Biochemist: The target is competence protein ComFB from Bacillus subtilis: MLVNSKEIVMKELLDRYMDQLHMACTCQVCQNDVLALSLNKVSPSYVTDFKKIAYTKAELVDKQKNTAMLVILAESAAVVSESPSDLCQTKQEEAFIN

The starting design is an antibody Fv: VH: QVQLQESGPGLVKPSETLSLTCTVSGFSVSDRALHWVRQAPGKGLEWLGVIYRKGNTYYNTPFTSRLTISVDTSKNQFSLKLSSVTAADTAVYYCARSGRMVLDHWGQGTLVTVSS VL: EIVLTQSPDFQSVTPKEKVTITCRASQSVHRNLHWYQQKPDQSPKLLIKHATTLESGIPSRFSGSGSGTDFTLTINSLEAEDAATYYCQQSNTRPWTFGQGTKLEIK

Backbone model:
């Protein structure tokens, strides 16, 4: 297997802290857009062994690194909330988000 | 003031097409996503599908080949057609509106019985 | 497809007691989980939206909690009019799905 362990870590952070990100829409499209913007701003951590994912998750214990990733998520959430994709469920449901 | 009301035949023969109309007031069918949900007697709620403001649809997997949801803007109505019905399609059918991913307004429901 | 499992299926409850109903999702739905009340021969009525937000016009004895996969609907001091079937519903992922329902009866 080959996986970027940052995808796992960033998704866990998004899942845990979504309420604090104040996203205008929380549909799966908006979640994926936030993850994509955020992952493009962090260094990847590729691993070939699931046991090695634990080293990347250890960064979540470090308050400085945890906060840095949460800031990136918050910035990405703000960008997506201001300009959601045309595929956003809420945008498809009604004429106005926000 | 937002209201939705289902109408259509209460009895449909097997293999025929079930056809229902939802008439709405207090908003335009072109301004909101509109859903169909059904409930077999004594059973739970089953989401059937949605039509969005731009006319695109999404149907629950078991219904992709049989279900059509459409809108008539001039009458402020939207409709359901379910082809090739069987007794398993006997249910109360509800129309509903969503906003911010929540079904916030529902019709009163109409019972459709599939029987010879 | 996201499966929602409610517990219990059925509960007989004394008036004025506290009632809790749980809903567990097969995968995270974050806060995209909503609760509906359905009285006999009536359409469903929205009670709680986005896990915790009480819909306008719903009595304050109703509350919701949870996020992710585990959710709870609470009725503080049950009243006779609360006899109904309660459904959770997720809108995180299409197709939208409902729990199987929890029927509350009054002793």
């Amino acid at each position: 297997m080959l996986v970027n362990s940052k995808e796992i870590v960033m998704k866990e952070l998004l899942d845990r802290y979504m309420d604090q990100l104040h996203m205008a829409c929380t549909c799966q499209v908006c979640q994926n857009d936030v993850l994509a913007l955020s992952l493009n701003k962090v260094s990847p951590s590729y691993v070939t062994d699931f046991k090695k994912i634990a080293y990347t998750k250890a960064e979540l214990v470090d308050k400085q690194k945890n906060t840095a990733m949460l800031v990136i998520l918050a910035e990405s959430a703000a960008v997506v909330s201001e300009s959601p994709s045309d595929l956003c469920q809420t945008k498809q449901e009604e004429a106005f988000i926000n | 003031q937002v209201q939705l009301q289902e109408s259509g035949p209460g009895l449909v023969k097997p293999s025929e097409t079930l056809s229902l109309t939802c008439t709405v007031s207090g908003f335009s069918v072109s301004d909101r996503a509109l859903h169909w949900v059904r409930q077999a007697p004594g059973k739970g709620l089953e989401w059937l599908g949605v039509i969005y403001r731009k006319g695109n649809t999404y149907y629950n997997t078991p219904f992709t080949s049989r279900l059509t949801i459409s809108v008539d803007t001039s009458k402020n109505q939207f409709s359901l057609k379910l082809s090739s019905v069987t007794a398993a399609d006997t249910a109360v059918y509800y129309c509903a509106r969503s906003g911010r991913m929540v079904l916030d307004h529902w019709g009163q429901g109409t019972l459709v019985t599939v029987s010879s | 497809e996201i499966v929602l499992t409610q517990s219990p299926d059925f509960q007989s409850v004394t008036p004025k007691e506290k009632v809790t109903i749980t809903c567990r999702a097969s995968q995270s739905v974050h806060r995209n989980l909503h609760w509906y009340q359905q009285k006999p021969d009536q359409s469903p009525k929205l009670l709680i939206k986005h896990a915790t937000t009480l819909e306008s016009g719903i009595p304050s004895r109703f509350s919701g909690s949870g996020s992710g996969t585990d959710f709870t609907l609470t009725i503080n001091s049950l009243e006779a009019e609360d006899a109904a079937t309660y459904y959770c519903q997720q809108s995180n992922t299409r197709p939208w799905t409902f729990g199987q329902g929890t029927k509350l009866e009054i002793k």

How does it sit on the target?

Structural biologist: Every structure and binding effect here is computed, not measured. H: and L: mark the antibody's heavy and light chains, target residues have no prefix, and numbering runs sequentially along each chain.

The heavy chain gathers around the target's Gln89 to Ala95, with H:Met101 also reaching Cys27. The light chain's CDR-L1 loop faces Asp15, Met18, Asp19, Thr26 and Gln31, while CDR-L3 meets Gln28, Gln31 and Gln89.

Biochemist: What happens with H:serine 98 to lysine and H:arginine 100 to leucine?

Structural biologist: The mutant is predicted to bind far worse than the start. In CDR-H3, H:Ser98 originally hydrogen-bonds to Glu93, and the H:Arg100 backbone to Glu93 and Glu94. A long lysine may not fit where serine does, but the mutant cannot be placed reliably, so the cause stays open.

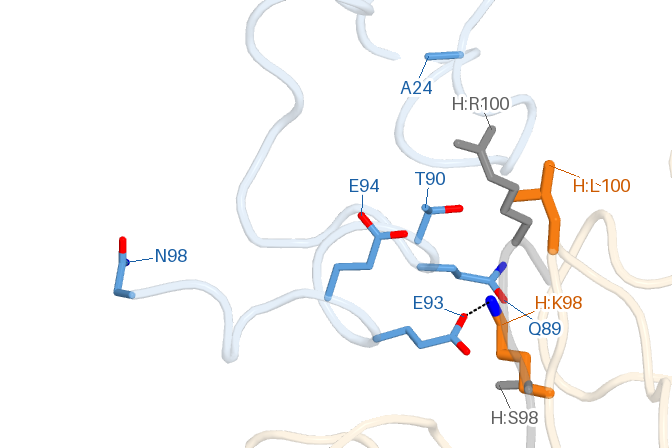
H:serine 98 to lysine and H:arginine 100 to leucine, with old side chains gray, new ones orange, and target residues including Glu93 and Glu94 blue. Throughout, dashed lines are the polar contacts of just the one model drawn; the text goes by what most predictions agree on, which may be fewer bonds.

Biochemist: And L:asparagine 32 to alanine with L:asparagine 92 to glutamine?

Structural biologist: This pair badly underperforms the start in silico. L:Asn32 in CDR-L1 hydrogen-bonds to Thr26, and L:Asn92 in CDR-L3 to Gln28 and Gln31. Alanine removes one amide and glutamine pushes the other outward, though no dependable structure shows which matters.

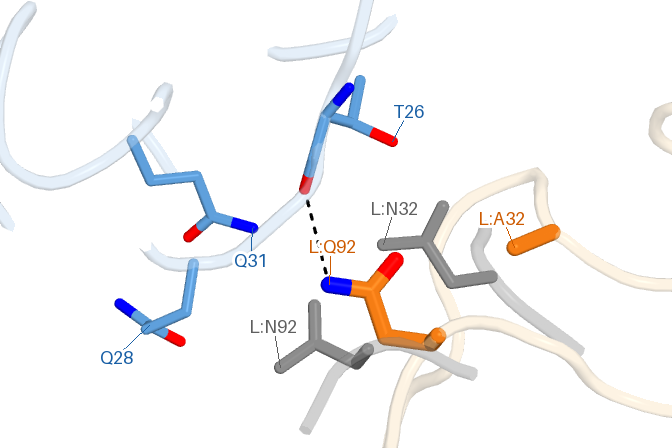
L:asparagine 32 to alanine and L:asparagine 92 to glutamine, with Thr26, Gln28 and Gln31.

Biochemist: What about H:arginine 53 to lysine and H:methionine 101 to isoleucine?

Structural biologist: The modelled interaction gets weaker. In CDR-H2, lysine keeps arginine's hydrogen bond to the Glu94 backbone but loses those to Lys91 and Gln92. The shorter, branched isoleucine stays against Gln89 but leaves Cys27. Either swap could be responsible.

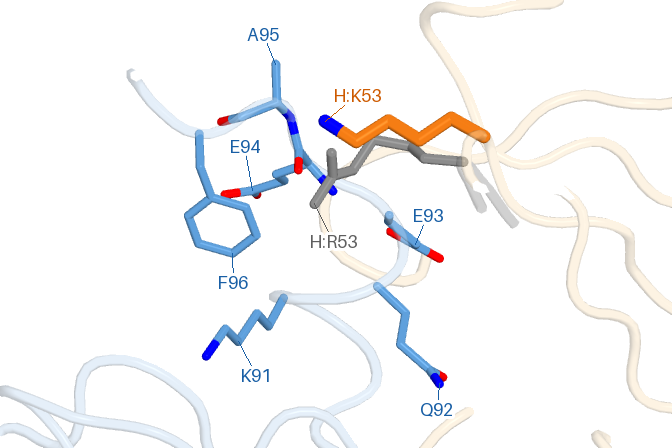
H:arginine 53 to lysine, beside Lys91 through Phe96.

Biochemist: H:methionine 101 to glutamine, together with L:histidine 30 to threonine?

Structural biologist: Predicted binding is about level, so the start remains the best design so far. Glutamine, similar to methionine in reach, still lies against Cys27 and Gln89 and adds a hydrogen bond to the Cys27 backbone. In CDR-L1, threonine preserves histidine's contacts with Met18 and Gln31 but gives up Asp15.

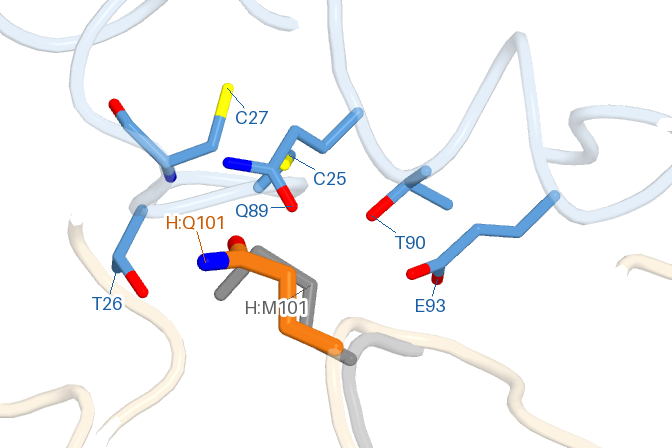
H:methionine 101 to glutamine, with Cys27, Gln89 and Glu93.

Biochemist: Suppose H:methionine 101 to glutamine comes with H:arginine 32 to lysine instead?

Structural biologist: That mutant underperforms in silico. H:Arg32 in CDR-H1 rests against Glu94, whereas lysine only grazes Glu93. Here the glutamine also misses Cys27, and H:Arg53 loses its bonds to Lys91 and Gln92, so the changes extend beyond either site.

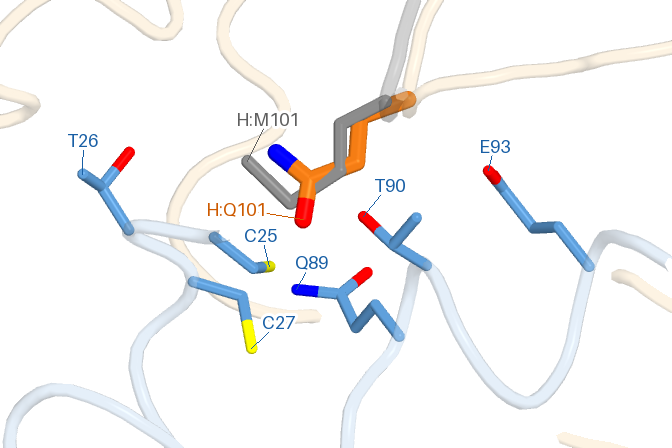
H:methionine 101 to glutamine, near Cys25, Cys27 and Gln89.

Biochemist: How about L:serine 28 to lysine and L:threonine 93 to serine?

Structural biologist: This mutant outperforms the start in silico and becomes the best design so far, carrying both swaps forward. L:Ser28 in CDR-L1 has no lasting contact, but lysine reaches Asp15, where its positive charge plausibly suits the acid. In CDR-L3, serine turns threonine's faint touch on Gln28 into a hydrogen bond. Their contributions cannot be separated.

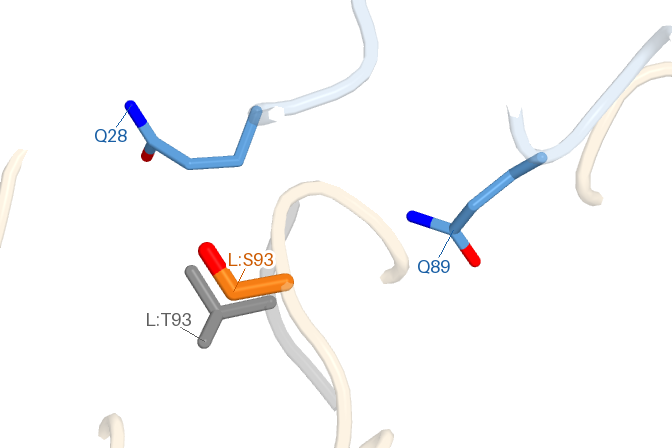
L:threonine 93 to serine, with Gln28 and Gln89.

Biochemist: What do H:serine 30 to asparagine and H:glycine 99 to tyrosine do?

Structural biologist: The modelled interaction gets slightly stronger, and both join the best design so far. Their own contacts don't explain it: the CDR-H1 position stays off the target, and tyrosine in CDR-H3 skims Glu93 and Glu94 as glycine does. Elsewhere, Gln92 trades its hydrogen bond with H:Asn56 for bonds with H:Tyr58 and L:Arg94.

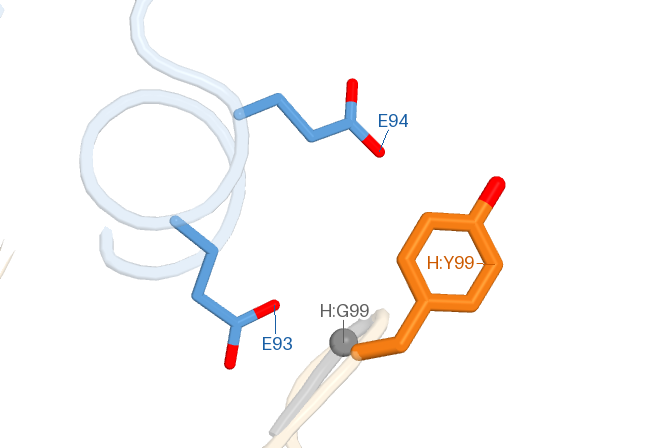
H:glycine 99 to tyrosine, beside Glu93 and Glu94.

Biochemist: And H:asparagine 56 to serine plus L:asparagine 92 to serine?

Structural biologist: It is predicted to bind worse than the best design so far. Either residue at H:56, in CDR-H2, hardly meets Gln92. L:Ser92 retains backbone bonds to Gln28 and Gln89 but lacks asparagine's side-chain bonds to Gln28 and Gln31, perhaps being too short to offer anything in their place.

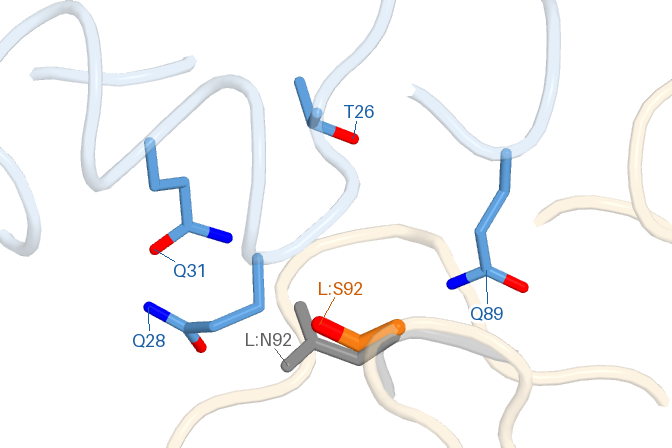
L:asparagine 92 to serine, with Gln28, Gln31 and Gln89.

Biochemist: What about H:arginine 100 to glutamate alone?

Structural biologist: It performs about the same in silico and isn't kept. The charge reversal removes the salt bridge that arginine now makes with Glu94, while the backbone bond to Glu93 survives. That suggests the salt bridge adds little.

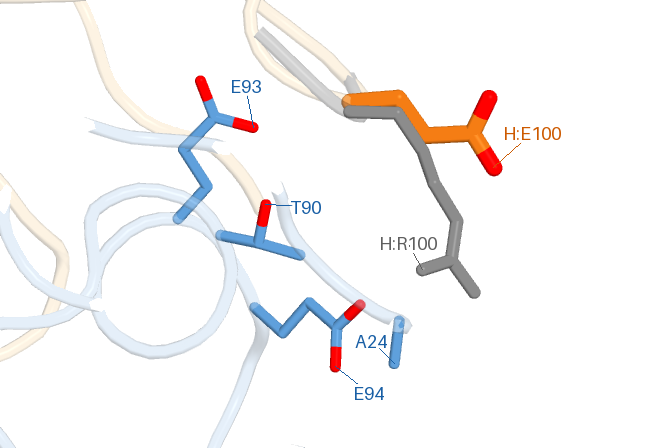
H:arginine 100 to glutamate, near Glu93 and Glu94.

Biochemist: And L:histidine 30 to serine?

Structural biologist: The modelled interaction is about as strong as before, so histidine stays. The small serine still touches Met18 but drops the Asp15 contact and the hydrogen bond to Gln31. Apparently the ring is dispensable.

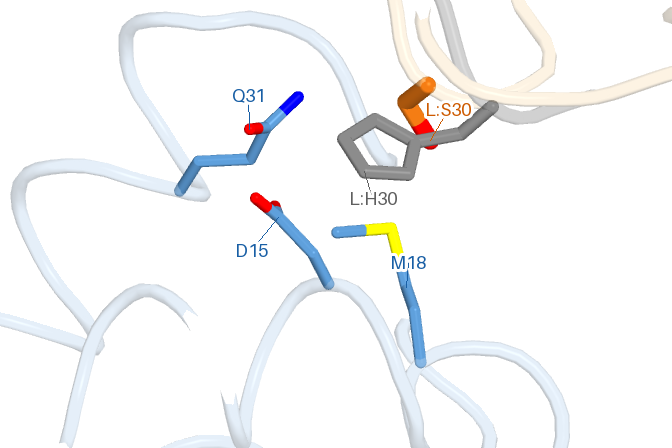
L:histidine 30 to serine, with Asp15, Met18 and Gln31.

Biochemist: How does H:methionine 101 to glycine fare with L:histidine 30 to threonine?

Structural biologist: It is predicted to bind far worse. Methionine nestles against Cys25, Cys27 and Gln89; glycine, with no side chain, merely brushes Glu93. Threonine holds only Met18, like the tolerated serine. Lost methionine packing is therefore a plausible explanation, although this mutant doesn't isolate it.

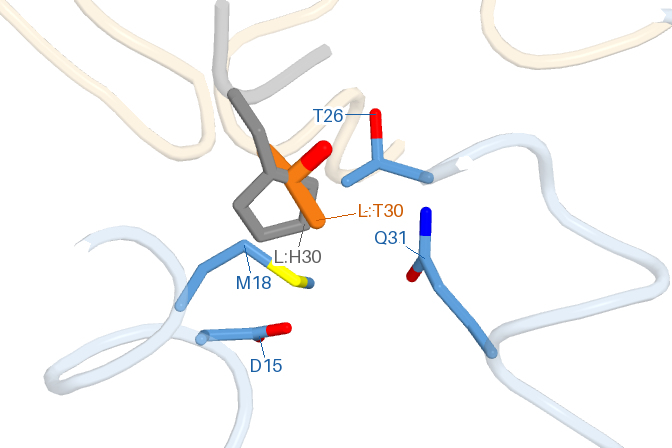
L:histidine 30 to threonine, near Asp15, Met18 and Gln31.

Biochemist: What does L:arginine 31 to threonine do?

Structural biologist: It underperforms in silico. This CDR-L1 arginine lies against Asp19 and forms a salt bridge with it, while the short, neutral threonine scarcely reaches Asp19 or Thr26. In this setting, a new hydrogen bond from L:Ser67 to Asp19 seems not to compensate.

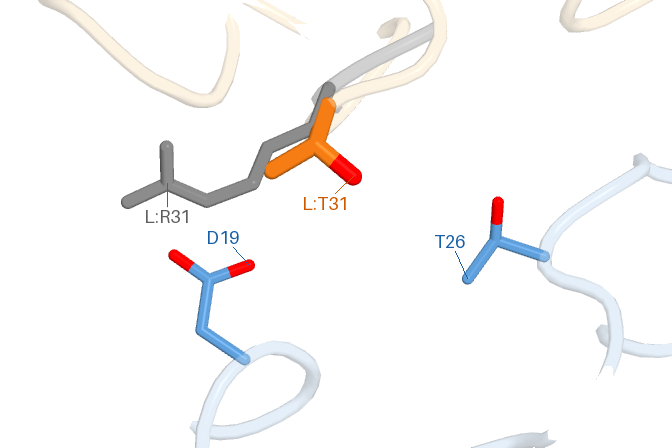
L:arginine 31 to threonine, with Asp19 and Thr26.

Biochemist: Take H:tyrosine 58 to valine and L:asparagine 92 to histidine. What follows?

Structural biologist: The modelled interaction weakens. Valine in CDR-H2 has neither tyrosine's reach nor its hydroxyl, and loses Gln92. Histidine keeps the backbone bonds and leans on Gln28, without asparagine's side-chain bonds to Gln28 and Gln31. Both sites change, so neither takes the blame alone.

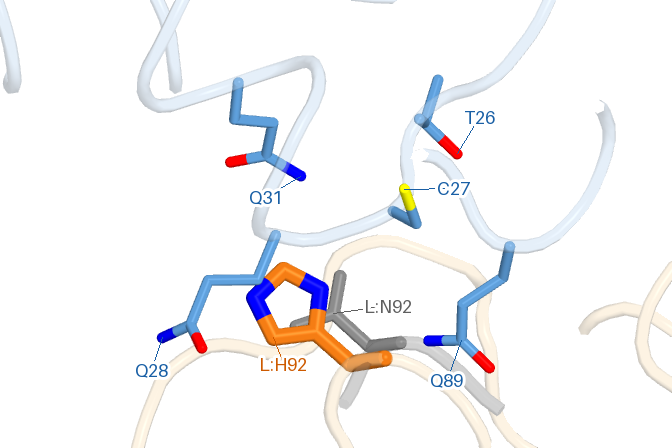
L:asparagine 92 to histidine, beside Gln28, Gln31 and Gln89.

Biochemist: And H:tyrosine 58 to tryptophan with L:asparagine 92 to leucine?

Structural biologist: Predicted binding hardly changes, and neither swap is adopted. Tryptophan also loses Gln92, and leucine cannot make side-chain hydrogen bonds, but it settles against Cys27 and Gln28 with the backbone bonds intact. That packing, or new heavy-chain contacts with Glu94 and Ala95, may offset the losses.

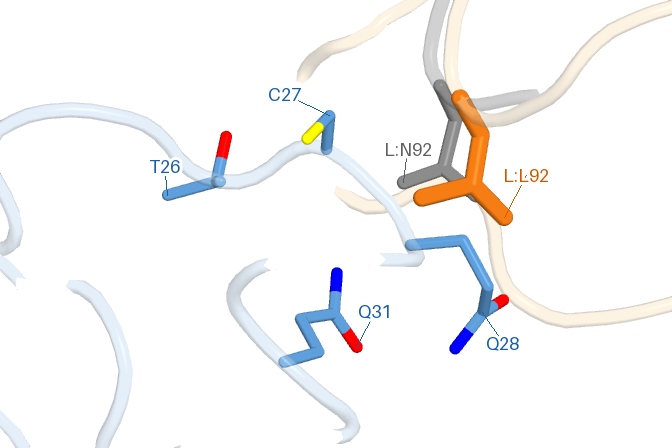
L:asparagine 92 to leucine, with Cys27, Gln28 and Gln31.

Biochemist: What about H:arginine 53 to isoleucine and L:arginine 94 to glycine?

Structural biologist: The modelled interaction gets much weaker. Isoleucine lies against Glu94 and Ala95 but cannot donate arginine's hydrogen bonds to their backbone. In CDR-L3, glycine gives up arginine's bonds to Leu87 and Gln92 and its contact with Gln89. Removing polar side chains from both loops may be too costly.

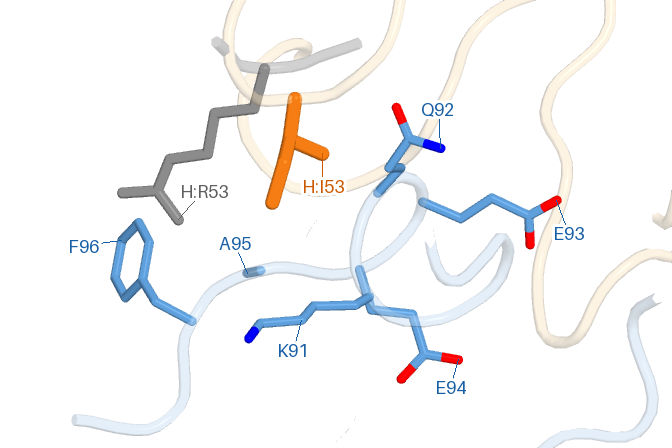
H:arginine 53 to isoleucine, near Gln92, Glu94 and Ala95.

Biochemist: L:arginine 31 to asparagine, alongside L:arginine 94 to glutamine?

Structural biologist: This mutant is predicted to bind worse. Asparagine forfeits the Asp19 salt bridge and only grazes Thr26. Glutamine stays on Gln89 but bonds to neither Leu87 nor Gln92. Both swaps sacrifice length and positive charge, which may matter on this acidic surface.

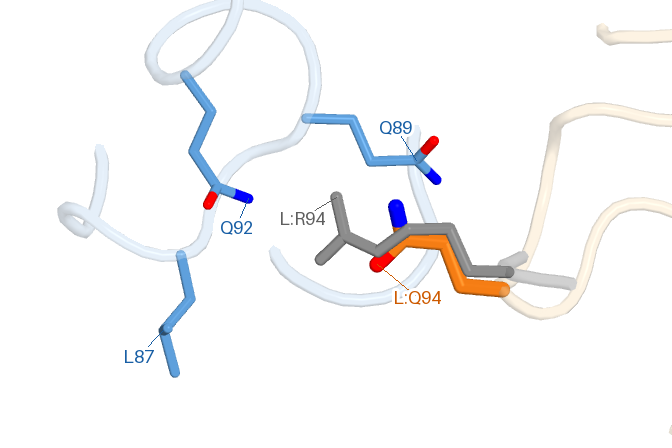
L:arginine 94 to glutamine, with Leu87, Gln89 and Gln92.

Biochemist: How about H:methionine 101 to isoleucine with L:arginine 31 to tyrosine?

Structural biologist: It underperforms in silico by a wide margin. Isoleucine retains Gln89 and the backbone bond to Glu93 but loses Cys25 and Cys27. Tyrosine still meets Asp19, with a hydrogen bond replacing the salt bridge. Reduced packing and lost charge pairing could both contribute.

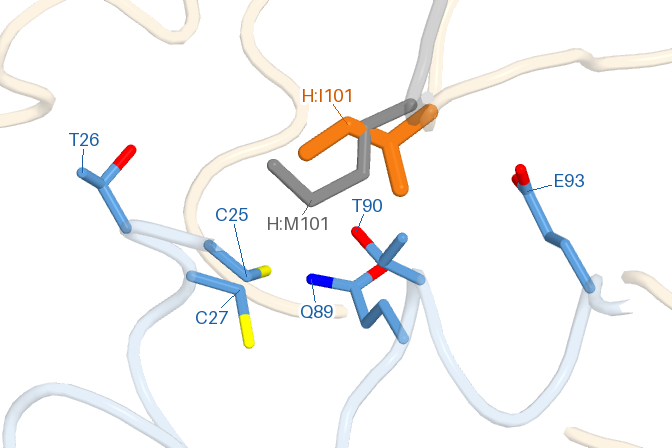
H:methionine 101 to isoleucine, beside Cys25, Cys27 and Gln89.

Biochemist: And H:arginine 32 to lysine with L:arginine 31 to threonine?

Structural biologist: The pair roughly matches the best design so far in silico and isn't kept. Either residue at H:32 only skims Glu93, and threonine again loses the Asp19 salt bridge. Unlike with threonine alone, H:Tyr58 keeps its bond to Gln92 and H:Arg100 gains one to the Ala24 backbone. That may compensate, so the bridge's value seems to depend on context.

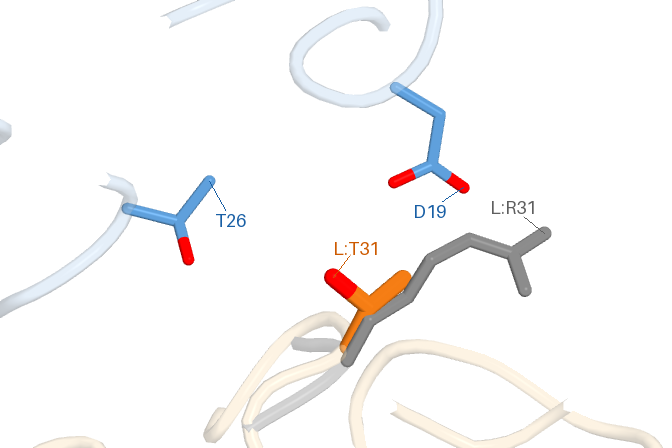
L:arginine 31 to threonine, near Asp19 and Thr26.

Biochemist: What happens with H:arginine 53 to threonine?

Structural biologist: It is predicted to bind better and becomes the best design so far. Arginine hydrogen-bonds to the backbone of Glu94 and Ala95; threonine bonds to that of Gln92 and Glu94, and rests against Glu94 as well as Ala95. A compact hydroxyl side chain seems to suit this stretch. H:Met101 also gains Thr90, although H:Tyr58 loses its bond to Gln92.

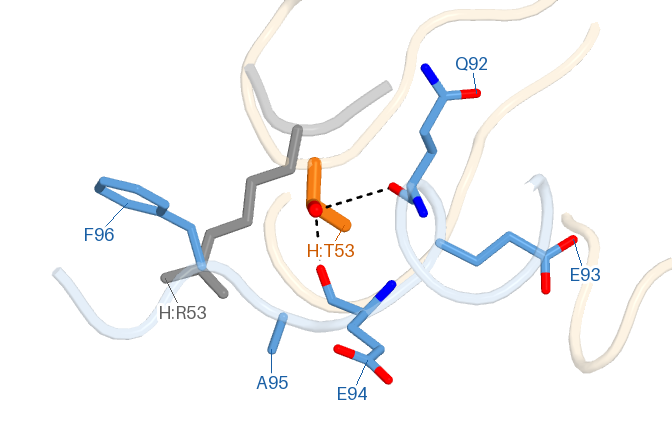
H:arginine 53 to threonine, with Gln92, Glu94 and Ala95.

Biochemist: Which design is best overall?

Structural biologist: That mutant, with this sequence: VH: QVQLQESGPGLVKPSETLSLTCTVSGFSVNDRALHWVRQAPGKGLEWLGVIYTKGNTYYNTPFTSRLTISVDTSKNQFSLKLSSVTAADTAVYYCARSYRMVLDHWGQGTLVTVSS VL: EIVLTQSPDFQSVTPKEKVTITCRASQKVHRNLHWYQQKPDQSPKLLIKHATTLESGIPSRFSGSGSGTDFTLTINSLEAEDAATYYCQQSNSRPWTFGQGTKLEIK

It combines L:serine 28 to lysine, L:threonine 93 to serine, H:serine 30 to asparagine, H:glycine 99 to tyrosine and H:arginine 53 to threonine. It is predicted to bind far better than the start, with moderate confidence in the modelled interface.

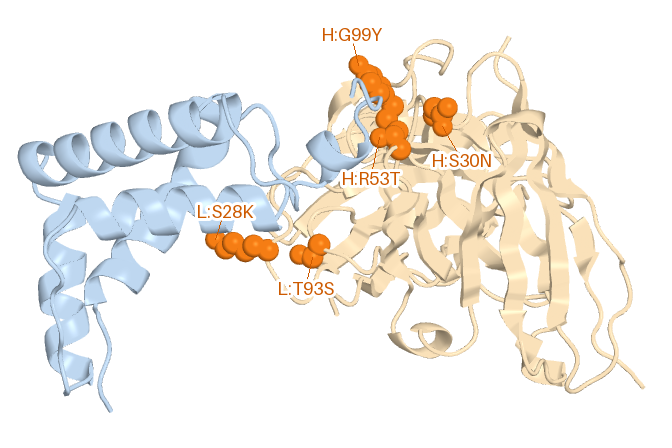
The whole final complex, target pale blue and binder pale orange, with side chains that differ from the start as orange spheres.

Biochemist: So what does this target want from a binder?

Structural biologist: The predictions favor hydrogen bonds and close packing along Gln89 to Ala95. H:Ser98 and the CDR-H3 backbone hold Glu93, L:Arg94 spans Leu87, Gln89 and Gln92, and a small hydrogen-bonding threonine at H:53 gives the only gain traced to a single swap. At H:101 they favor a long, unbranched side chain such as methionine, reaching Cys25 and Cys27.

Across the rest of the site, they favor L:Lys28 and L:Arg31 facing the acidic Asp15 and Asp19, L:Asn32 on Thr26, and L:Asn92 on Gln28 and Gln31, although leucine there is tolerated in one pairing. H:100 accepts glutamate and L:30 accepts serine.

They argue against glycine or isoleucine at H:101, shortening L:Arg94 and, usually, removing the charge at L:31. Changing H:Ser98 or L:Asn32 also looks risky. Most of these warnings come from paired swaps, so they are firmer for the combinations than for any one position.